The starting design is an antibody Fv that sits against an Immunity protein 35 domain-containing protein from Bacteroidota, mostly through its heavy chain.

Starting design: VH: QVQLQESGPGLVKPSETLSLTCTVSGFSISFSIKHWVRQAPGKGLEWLGVIFPSGKAHYNTPFTSRLTISVDTSKNQFSLKLSSVTAADTAVYYCARVTLIGTYHWGQGTLVTVSS VL: EIVLTQSPDFQSVTPKEKVTITCRASQSVDDDLHWYQQKPDQSPKLLIKHATELISGIPSRFSGSGSGTDFTLTINSLEAEDAATYYCQQDYTGPLTFGQGTKLEIK

Target: MNKEELKQKLVELNIKSEFYSLDGESLPDRIVMSQNYDKWDVFYFDERGNRDGEKIFSSESVACNYVYDLLMRQKEIEKKYN

A model of the two together, with the target as the first chain:
């Protein structure tokens, strides 16, 4: 999926906009996707300004799918509690 | 810098309620998975329960009748209440949170002794 | 409930040797298995998340491997400061569970 499709899916799933930044703005305590030339960086930007779990992709589609999977992981874990 | 700090009475009488607060600085707790864990002296780690960003709490089976976990977002705190305590509830109590990328951050722990 | 069984319970080790600690889950936890180090009077310190991901600031002599039910924590060339108790922990499903711990001592 592309960035616009990703944003639409996250809104439809009620994922809070405070959990992510898709335009490269590094805001604390959220998943950031940043395009650098022809590469897409995805990382968690922590409260100290460090990048945790950084991955670099050569495709917007692969990067967007990865961001989606990260943000859905919390919902997947919650579902496993009864 | 992220810090989780447990606070509460270090001594609790049997049959009373153990009440602890985890105060968080450096980030908002609203978006984290939040846990309470304890460790009896010389023993392993025992999970007590979790509260999710949805506000839903889940408790380990032995504690379902006596444990409440709650959140106060205005104070950036989450709390534990354990009722009807006995000497078996003497332990170091830890709060912890999990980031969106699955990293656990732990408080330093607080010892609670249950004694008359 | 997913039971995590560590091996060994205790090991006395010479500095600079390789140490291997195993964790076996009673059912698959995929890669939702984490490793902690705990020293006396300290909180658990996360070493590895998701079976293999080394935490920032943890020495590269620590590594993790495995998936599903069988997991290994490895310390290549043990240092004296690595004397501690090690725990595995799963968050694949609730309740959250920990292994019983593996105590490492220096000979």
């Amino acid at each position: 999926m592309n960035k616009e499709e990703l944003k639409q899916k996250l809104v439809e799933l009620n994922i809070k906009s405070e959990f992510y930044s898709l335009d490269g703005e590094s805001l604390p305590d959220r998943i950031v996707m940043s395009q650098n030339y022809d590469k897409w960086d995805v990382f968690y930007f922590d409260e100290r300004g460090n990048r945790d779990g950084e991955k670099i992709f050569s495709s917007e589609s692969v990067a967007c799918n990865y961001v989606y999977d990260l943000l859905m992981r919390q919902k997947e874990i919650e579902k496993k509690y009864n | 810098q992220v810090q989780l700090q447990e606070s509460g009475p270090g001594l609790v009488k049997p049959s009373e309620t153990l009440s602890l607060t985890c105060t968080v600085s450096g980030f908002s707790i609203s978006f984290s998975i939040k846990h309470w864990v304890r460790q009896a002296p010389g023993k392993g780690l025992e999970w007590l329960g979790v509260i999710f960003p949805s506000g839903k709490a889940h408790y380990n089976t032995p504690f379902t009748s006596r444990l409440t976990i709650s959140v106060d977002t205005s104070k950036n705190q989450f709390s534990l209440k354990l009722s009807s305590v006995t000497a078996a509830d003497t332990a170091v109590y830890y709060c912890a949170r999990v980031t969106l990328i699955g990293t656990y951050h732990w408080g330093q722990g607080t010892l609670v002794t249950v004694s008359s | 409930e997913i039971v995590l069984t560590q091996s060994p319970d205790f090991q006395s080790v010479t500095p600079k040797e390789k140490v291997t600690i195993t964790c076996r889950a009673s059912q698959s936890v995929d890669d939702d298995l984490h490793w902690y180090q705990q020293k006396p009077d300290q909180s658990p310190k996360l070493l590895i998340k998701h079976a293999t991901e080394l935490i920032s600031g943890i020495p590269s002599r620590f590594s993790g491997s495995g998936s599903g039910t069988d997991f290994t924590l490895t310390i290549n060339s043990l240092e004296a400061e690595d004397a501690a108790t090690y725990y595995c922990q799963q968050d694949y499903t609730g309740p959250l569970t920990f292994g019983q711990g593996t105590k490492l001592e220096i000979k």

Numbering is sequential along each chain. Binder residues are labelled heavy or light, and all others are the target's. The structures and binding changes come from computation on predicted interfaces, not from measurement.

In CDR-H3, heavy T99, L100 and I101 gather around target Y44, heavy R97 forms salt bridges with target D29 and E47, and heavy T103 hydrogen-bonds to target D52. CDR-H2 covers target I77 and E78 on the last helix and Y81 just beyond it. Heavy F31 in CDR-H1 rests against target K16, E18 and F19, while CDR-L3 meets target K80.

Problem: Would heavy F52→R be considered an affinity-maturing mutation?

Solution: No, it severely erodes predicted affinity. Heavy F52 in CDR-H2 lies against target I77, E78 and Y81. The mutant cannot be placed reliably on the target, so its contacts are unknown, but a flexible, charged arginine probably makes a poor substitute for a flat, nonpolar ring here, even with a glutamate nearby. The starting design remains the current lead.

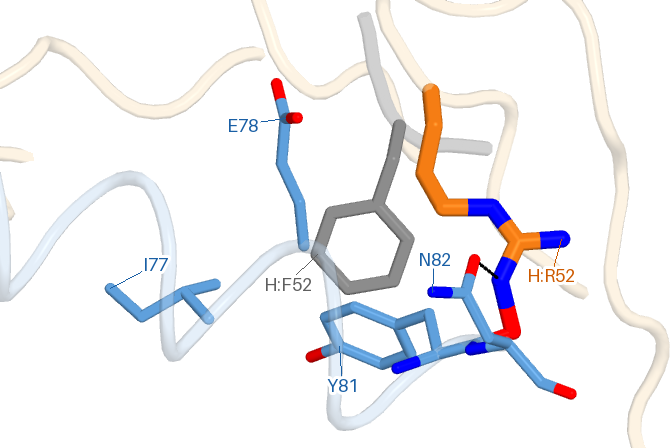
Heavy F52→R beside target I77, E78, Y81 and N82, with the old side chain gray, the new one orange and target residues blue. Here and below, any dashes link polar atoms that lie close in one sampled model; the description keeps to bonds found in a majority of the models.

Problem: Does heavy F31→N confer improved recognition of the target?

Solution: Yes, predicted recognition improves. The asparagine keeps the contact with target F19, lets go of E18 and hydrogen-bonds to K16. A small amide plausibly suits this partly charged patch better than a bulky ring. Elsewhere, heavy L100 gains target R30 and Q74, heavy I33 loses Q74, and light D32 forms a salt bridge with K80. This mutant becomes the current lead.

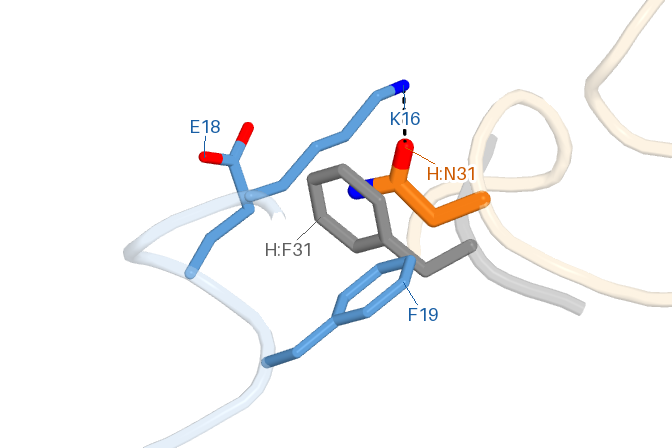
Heavy F31→N with target K16, E18 and F19.

Problem: Identify the impact of heavy T103→N on binding strength.

Solution: Computed binding strength is essentially unaffected. Both side chains hydrogen-bond to target D52, so either small polar group seems adequate. Heavy P53 gains target F19, while heavy I101 loses L70 and light K49 loses its salt bridge to D52. The mutation is not kept.

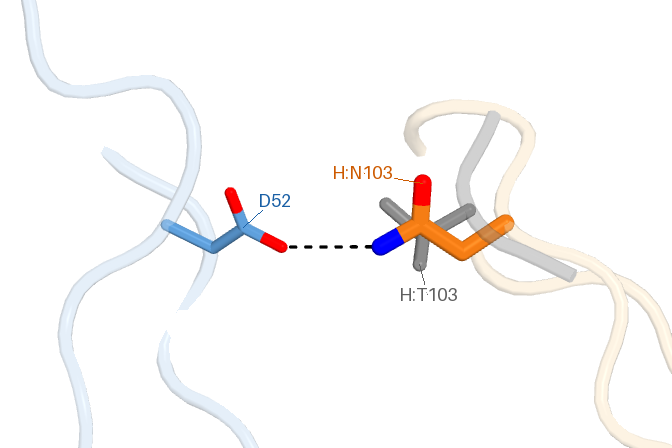
Heavy T103→N beside target D52.

Problem: If the binder carried heavy V50→F/H58→M/T99→F and light Y92→E, would its binding get stronger?

Solution: No, it is predicted to weaken greatly. In the current lead, heavy V50 and H58 touch target Y81, heavy T99 touches Y44, and light Y92 grazes K80. No trustworthy arrangement emerges for the mutant. The larger rings may crowd the interface, but no single mutation can be blamed, and all are dropped.

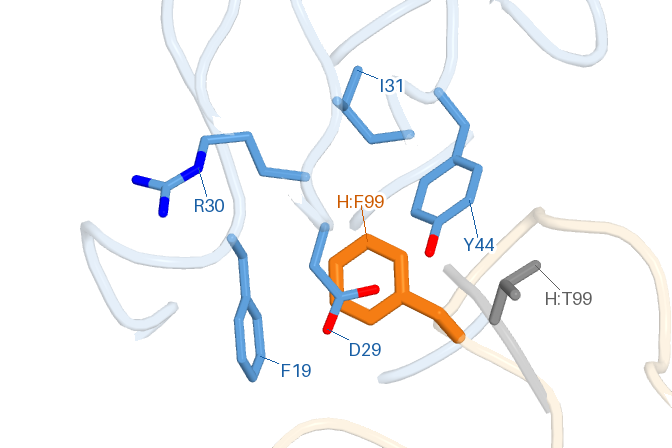
Heavy T99→F among target F19, D29, R30, I31 and Y44.

Problem: Before heavy H58→Y/H105→Y and light T52→S/I55→L go on the order sheet, do they hurt binding?

Solution: No, they are predicted to help. Where heavy H58 touches only target Y81, the tyrosine spans E78, Y81 and N82 and hydrogen-bonds to E78, as its longer, hydroxyl-tipped side chain allows. Heavy Y105 brushes target D46 and D52, where histidine has no stable contact. Neither light position engages the target before or after, and light L96 loses target Y81. Heavy Y58 offers a plausible explanation, though it is not tested alone. All four mutations enter the current lead.

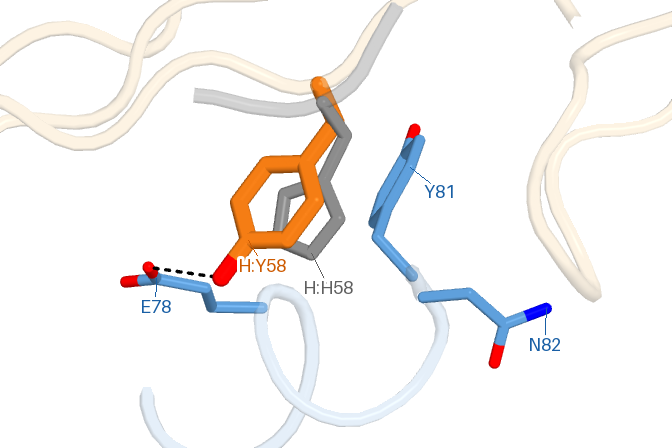
Heavy H58→Y with target E78, Y81 and N82.

Problem: Does light D32→V weaken binding?

Solution: No, modelled binding looks unaffected. This CDR-L1 aspartate now forms salt bridges with target R73 and K80, and valine gives them up. Such charge pairs may earn little more than it costs to pull water away from them. The current lead stands.

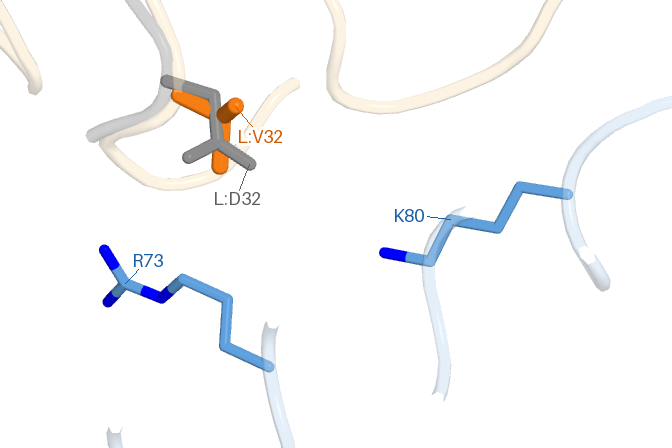
Light D32→V with target R73 and K80.

Problem: Would heavy V98→L count as affinity maturation?

Solution: Yes, predicted affinity rises. In CDR-H3, the valine makes no lasting target contact, while the longer leucine just reaches target I77. Heavy Y105 also gains a hydrogen bond to target D46, and light L96 regains Y81. Since the direct contact is faint, the benefit may come from how the neighboring residues settle. The mutation is carried forward.

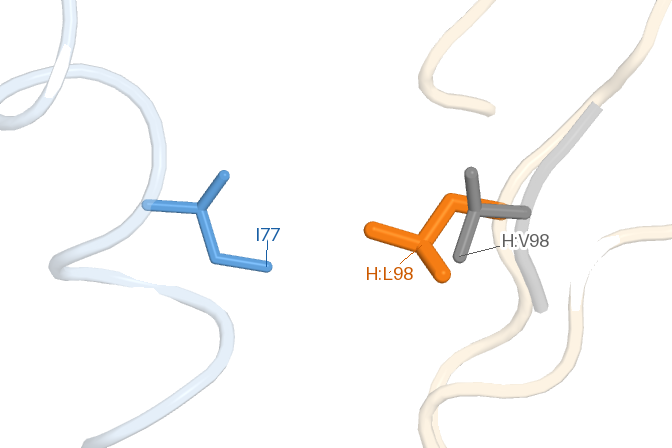
Heavy V98→L beside target I77.

Problem: Does light S52→T improve recognition of the target?

Solution: No, predicted recognition is about the same. Neither residue at this CDR-L2 position holds a target contact. Because this restores the starting threonine, the serine probably contributes little to the earlier combined gain. The current lead keeps serine.

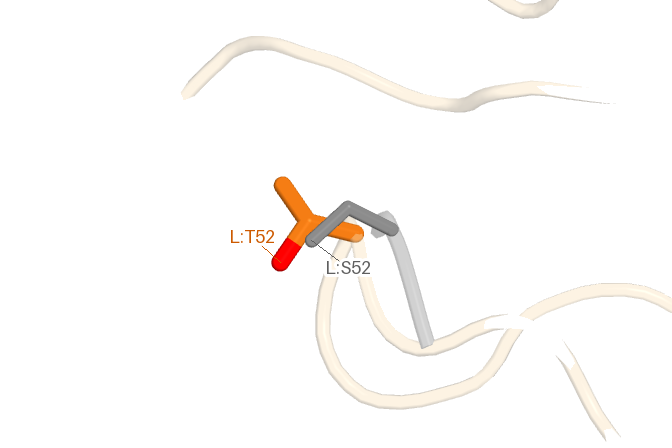
Light S52→T, with no target residue close enough to draw.

Problem: Identify the impact of heavy R97→S on binding strength.

Solution: Predicted binding strength falls sharply. The arginine pairs with target D29 and E47 and hydrogen-bonds to Y44, and short, neutral serine reaches none of them. Heavy Q3 also loses target E47, heavy N31 its bond to K16, and heavy T99 its contact with Y44. New links from heavy S28 to target D29, heavy Y105 to D52 and light E53 to K55 do not compensate. This acidic patch appears to need a long, positive side chain, and the arginine stays.

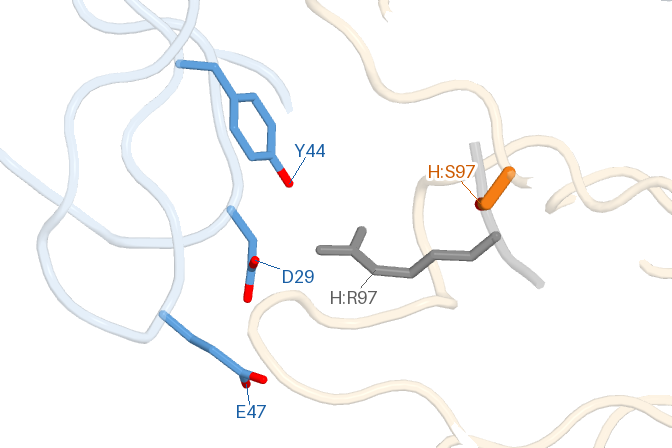
Heavy R97→S with target D29, Y44 and E47.

Problem: With heavy F52→K/Y58→Q/R97→I and light H50→Q, would the binder hold the target more strongly?

Solution: No, it is expected to bind far more weakly. The mutant gives up the heavy F52 and Y58 rings over target E78 and Y81, the arginine facing D29 and E47, and a histidine that skims R73. Its placement is too uncertain to read new contacts. The result agrees with the single mutants at heavy 52 and 97, though each mutation's share is unknown. None is kept.

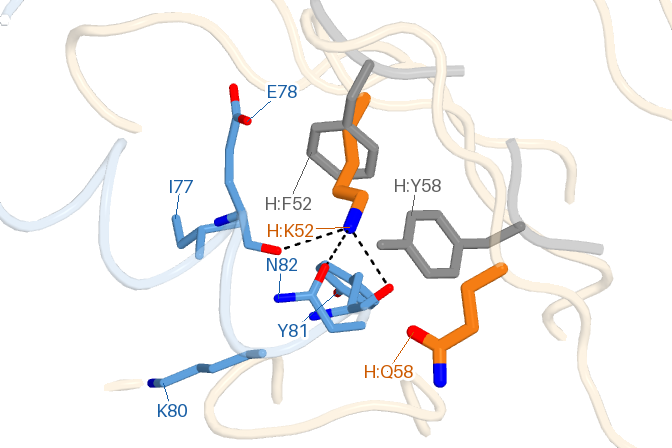
Heavy F52→K/Y58→Q with target I77, E78, K80, Y81 and N82.

Problem: Before light L55→I is ordered, does it hurt binding?

Solution: No, it is computed to be essentially neutral. The leucine only grazes target D52, and the original isoleucine has no consistent contact. With both light-chain reversals neutral, the earlier combined gain probably comes from one or both heavy-chain tyrosines. Leucine remains in the current lead.

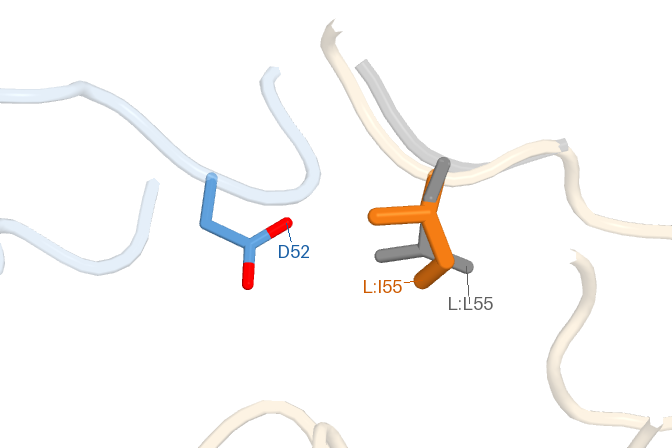
Light L55→I beside target D52.

Problem: Does light D32→N weaken binding?

Solution: No, predicted binding hardly moves. Asparagine keeps the shape but removes the charge, reducing the salt bridge with target K80 to a faint touch. As with valine, the charge seems dispensable. The current lead is unchanged.

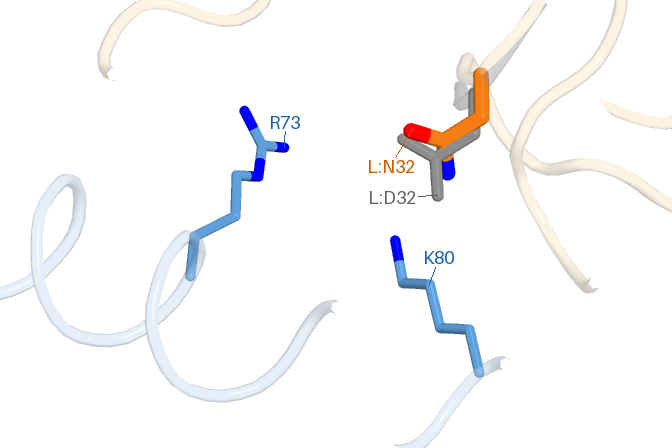
Light D32→N with target R73 and K80.

Problem: Is light Y92→F an affinity-maturing mutation?

Solution: No, modelled affinity stays flat. Either ring in CDR-L3 only skims target K80, so the hydroxyl appears to add little. Tyrosine is retained.

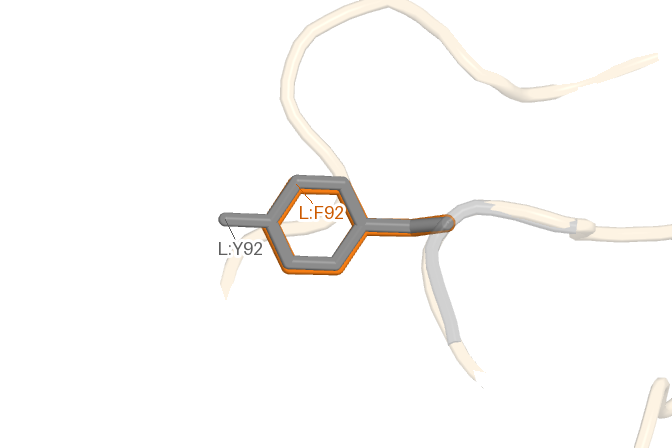
Light Y92→F, with no target residue near enough to show.

Problem: Does heavy S28→T/Y58→E/R97→T/T99→V confer improved recognition?

Solution: No, predicted recognition becomes much worse. Heavy T97 has none of the arginine's contacts. Heavy E58 keeps only target Y81 and brings a negative charge toward E78. Heavy V99 still touches target Y44, while heavy T28 hydrogen-bonds to D29 and E47, where serine merely brushes D29.

Elsewhere, contacts form with target E78, D52 and R73, while others with E47, K16 and R30 disappear. Losing the arginine is a likely cause, given heavy R97→S, although this mutant does not isolate it. The set is discarded.

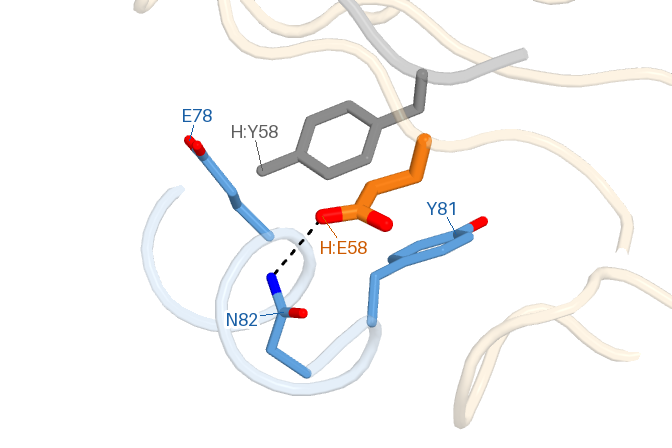
Heavy Y58→E with target E78, Y81 and N82.

Problem: Identify the impact of light H50→W on binding strength.

Solution: Predicted binding strength is about the same. Tryptophan lies against target R73, which histidine only just reaches. Aromatic rings often pair well with arginine, and the contacts do not explain why this brings no gain. Histidine stays.

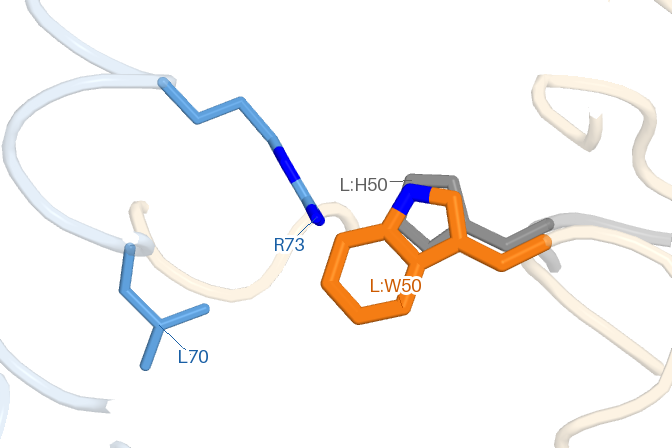
Light H50→W with target L70 and R73.

Problem: If the binder carried light T93→N, would its binding get stronger?

Solution: No, binding is expected to stay about the same. Threonine hydrogen-bonds to the backbone of target K80, while asparagine only brushes that residue, suggesting that this bond is worth little. The mutation is not adopted.

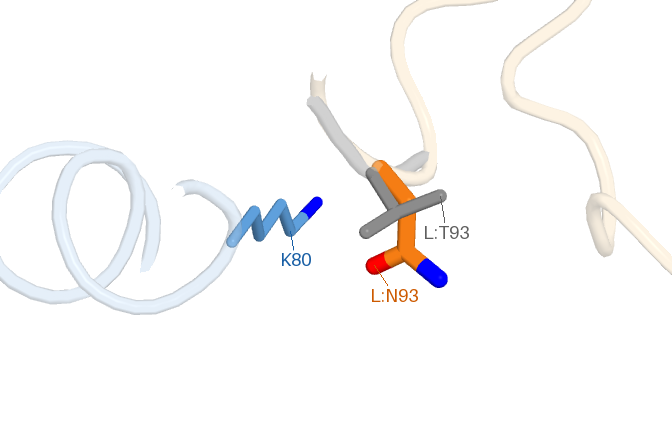
Light T93→N beside target K80.

Problem: Before heavy I101→A goes on the order sheet, does it hurt binding?

Solution: Yes, predicted binding suffers. Isoleucine spans target Y44, D52 and L70, whereas alanine keeps Y44 and D52 but falls short of L70, probably leaving nonpolar space unfilled between the target's strands and helix. Light E53 also comes close to the like-charged target D52, which may add repulsion. Isoleucine stays.

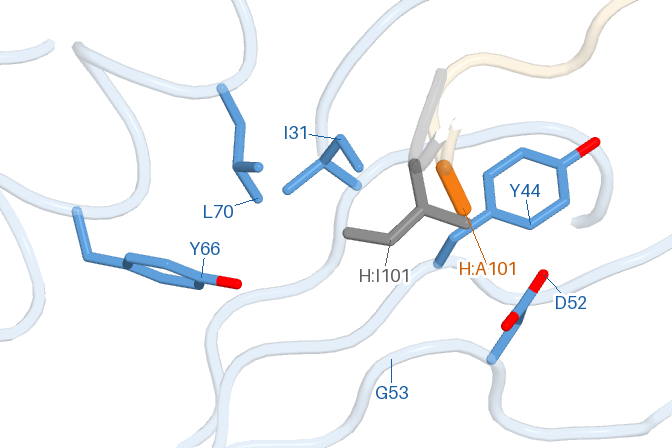
Heavy I101→A among target I31, Y44, D52, G53, Y66 and L70.

The best design overall carries heavy F31→N/H58→Y/V98→L/H105→Y and light T52→S/I55→L. Its interface is modelled with confidence, and it is predicted to bind far better than the start.

Final design: VH: QVQLQESGPGLVKPSETLSLTCTVSGFSISNSIKHWVRQAPGKGLEWLGVIFPSGKAYYNTPFTSRLTISVDTSKNQFSLKLSSVTAADTAVYYCARLTLIGTYYWGQGTLVTVSS VL: EIVLTQSPDFQSVTPKEKVTITCRASQSVDDDLHWYQQKPDQSPKLLIKHASELLSGIPSRFSGSGSGTDFTLTINSLEAEDAATYYCQQDYTGPLTFGQGTKLEIK

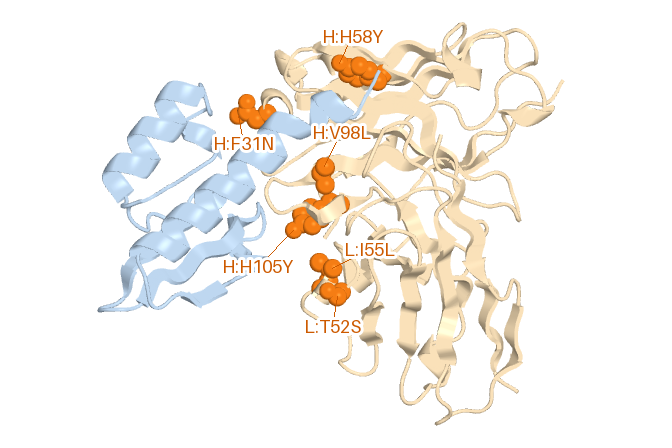
The final complex, with the target pale blue, the binder pale orange and side chains that differ from the start as orange spheres.

Against this target, the predictions favor arginine at heavy 97, facing target D29, E47 and Y44, and phenylalanine at heavy 52, over target I77, E78 and Y81. They also favor a hydrophobic side chain at heavy 101 long enough to reach target L70, a small amide at heavy 31 beside target K16, and leucine at heavy 98 near target I77. Tyrosines at heavy 58 and 105, which bond to target E78 and D46, are favored as part of a group.

Light 32, 50, 52, 55, 92 and 93, like heavy 103, tolerate the single mutations tried without predicted gain, even when a salt bridge or hydrogen bond is lost. The predictions warn against replacing heavy R97 with a short neutral residue, putting a positive charge at heavy 52, or trimming heavy 101 to alanine.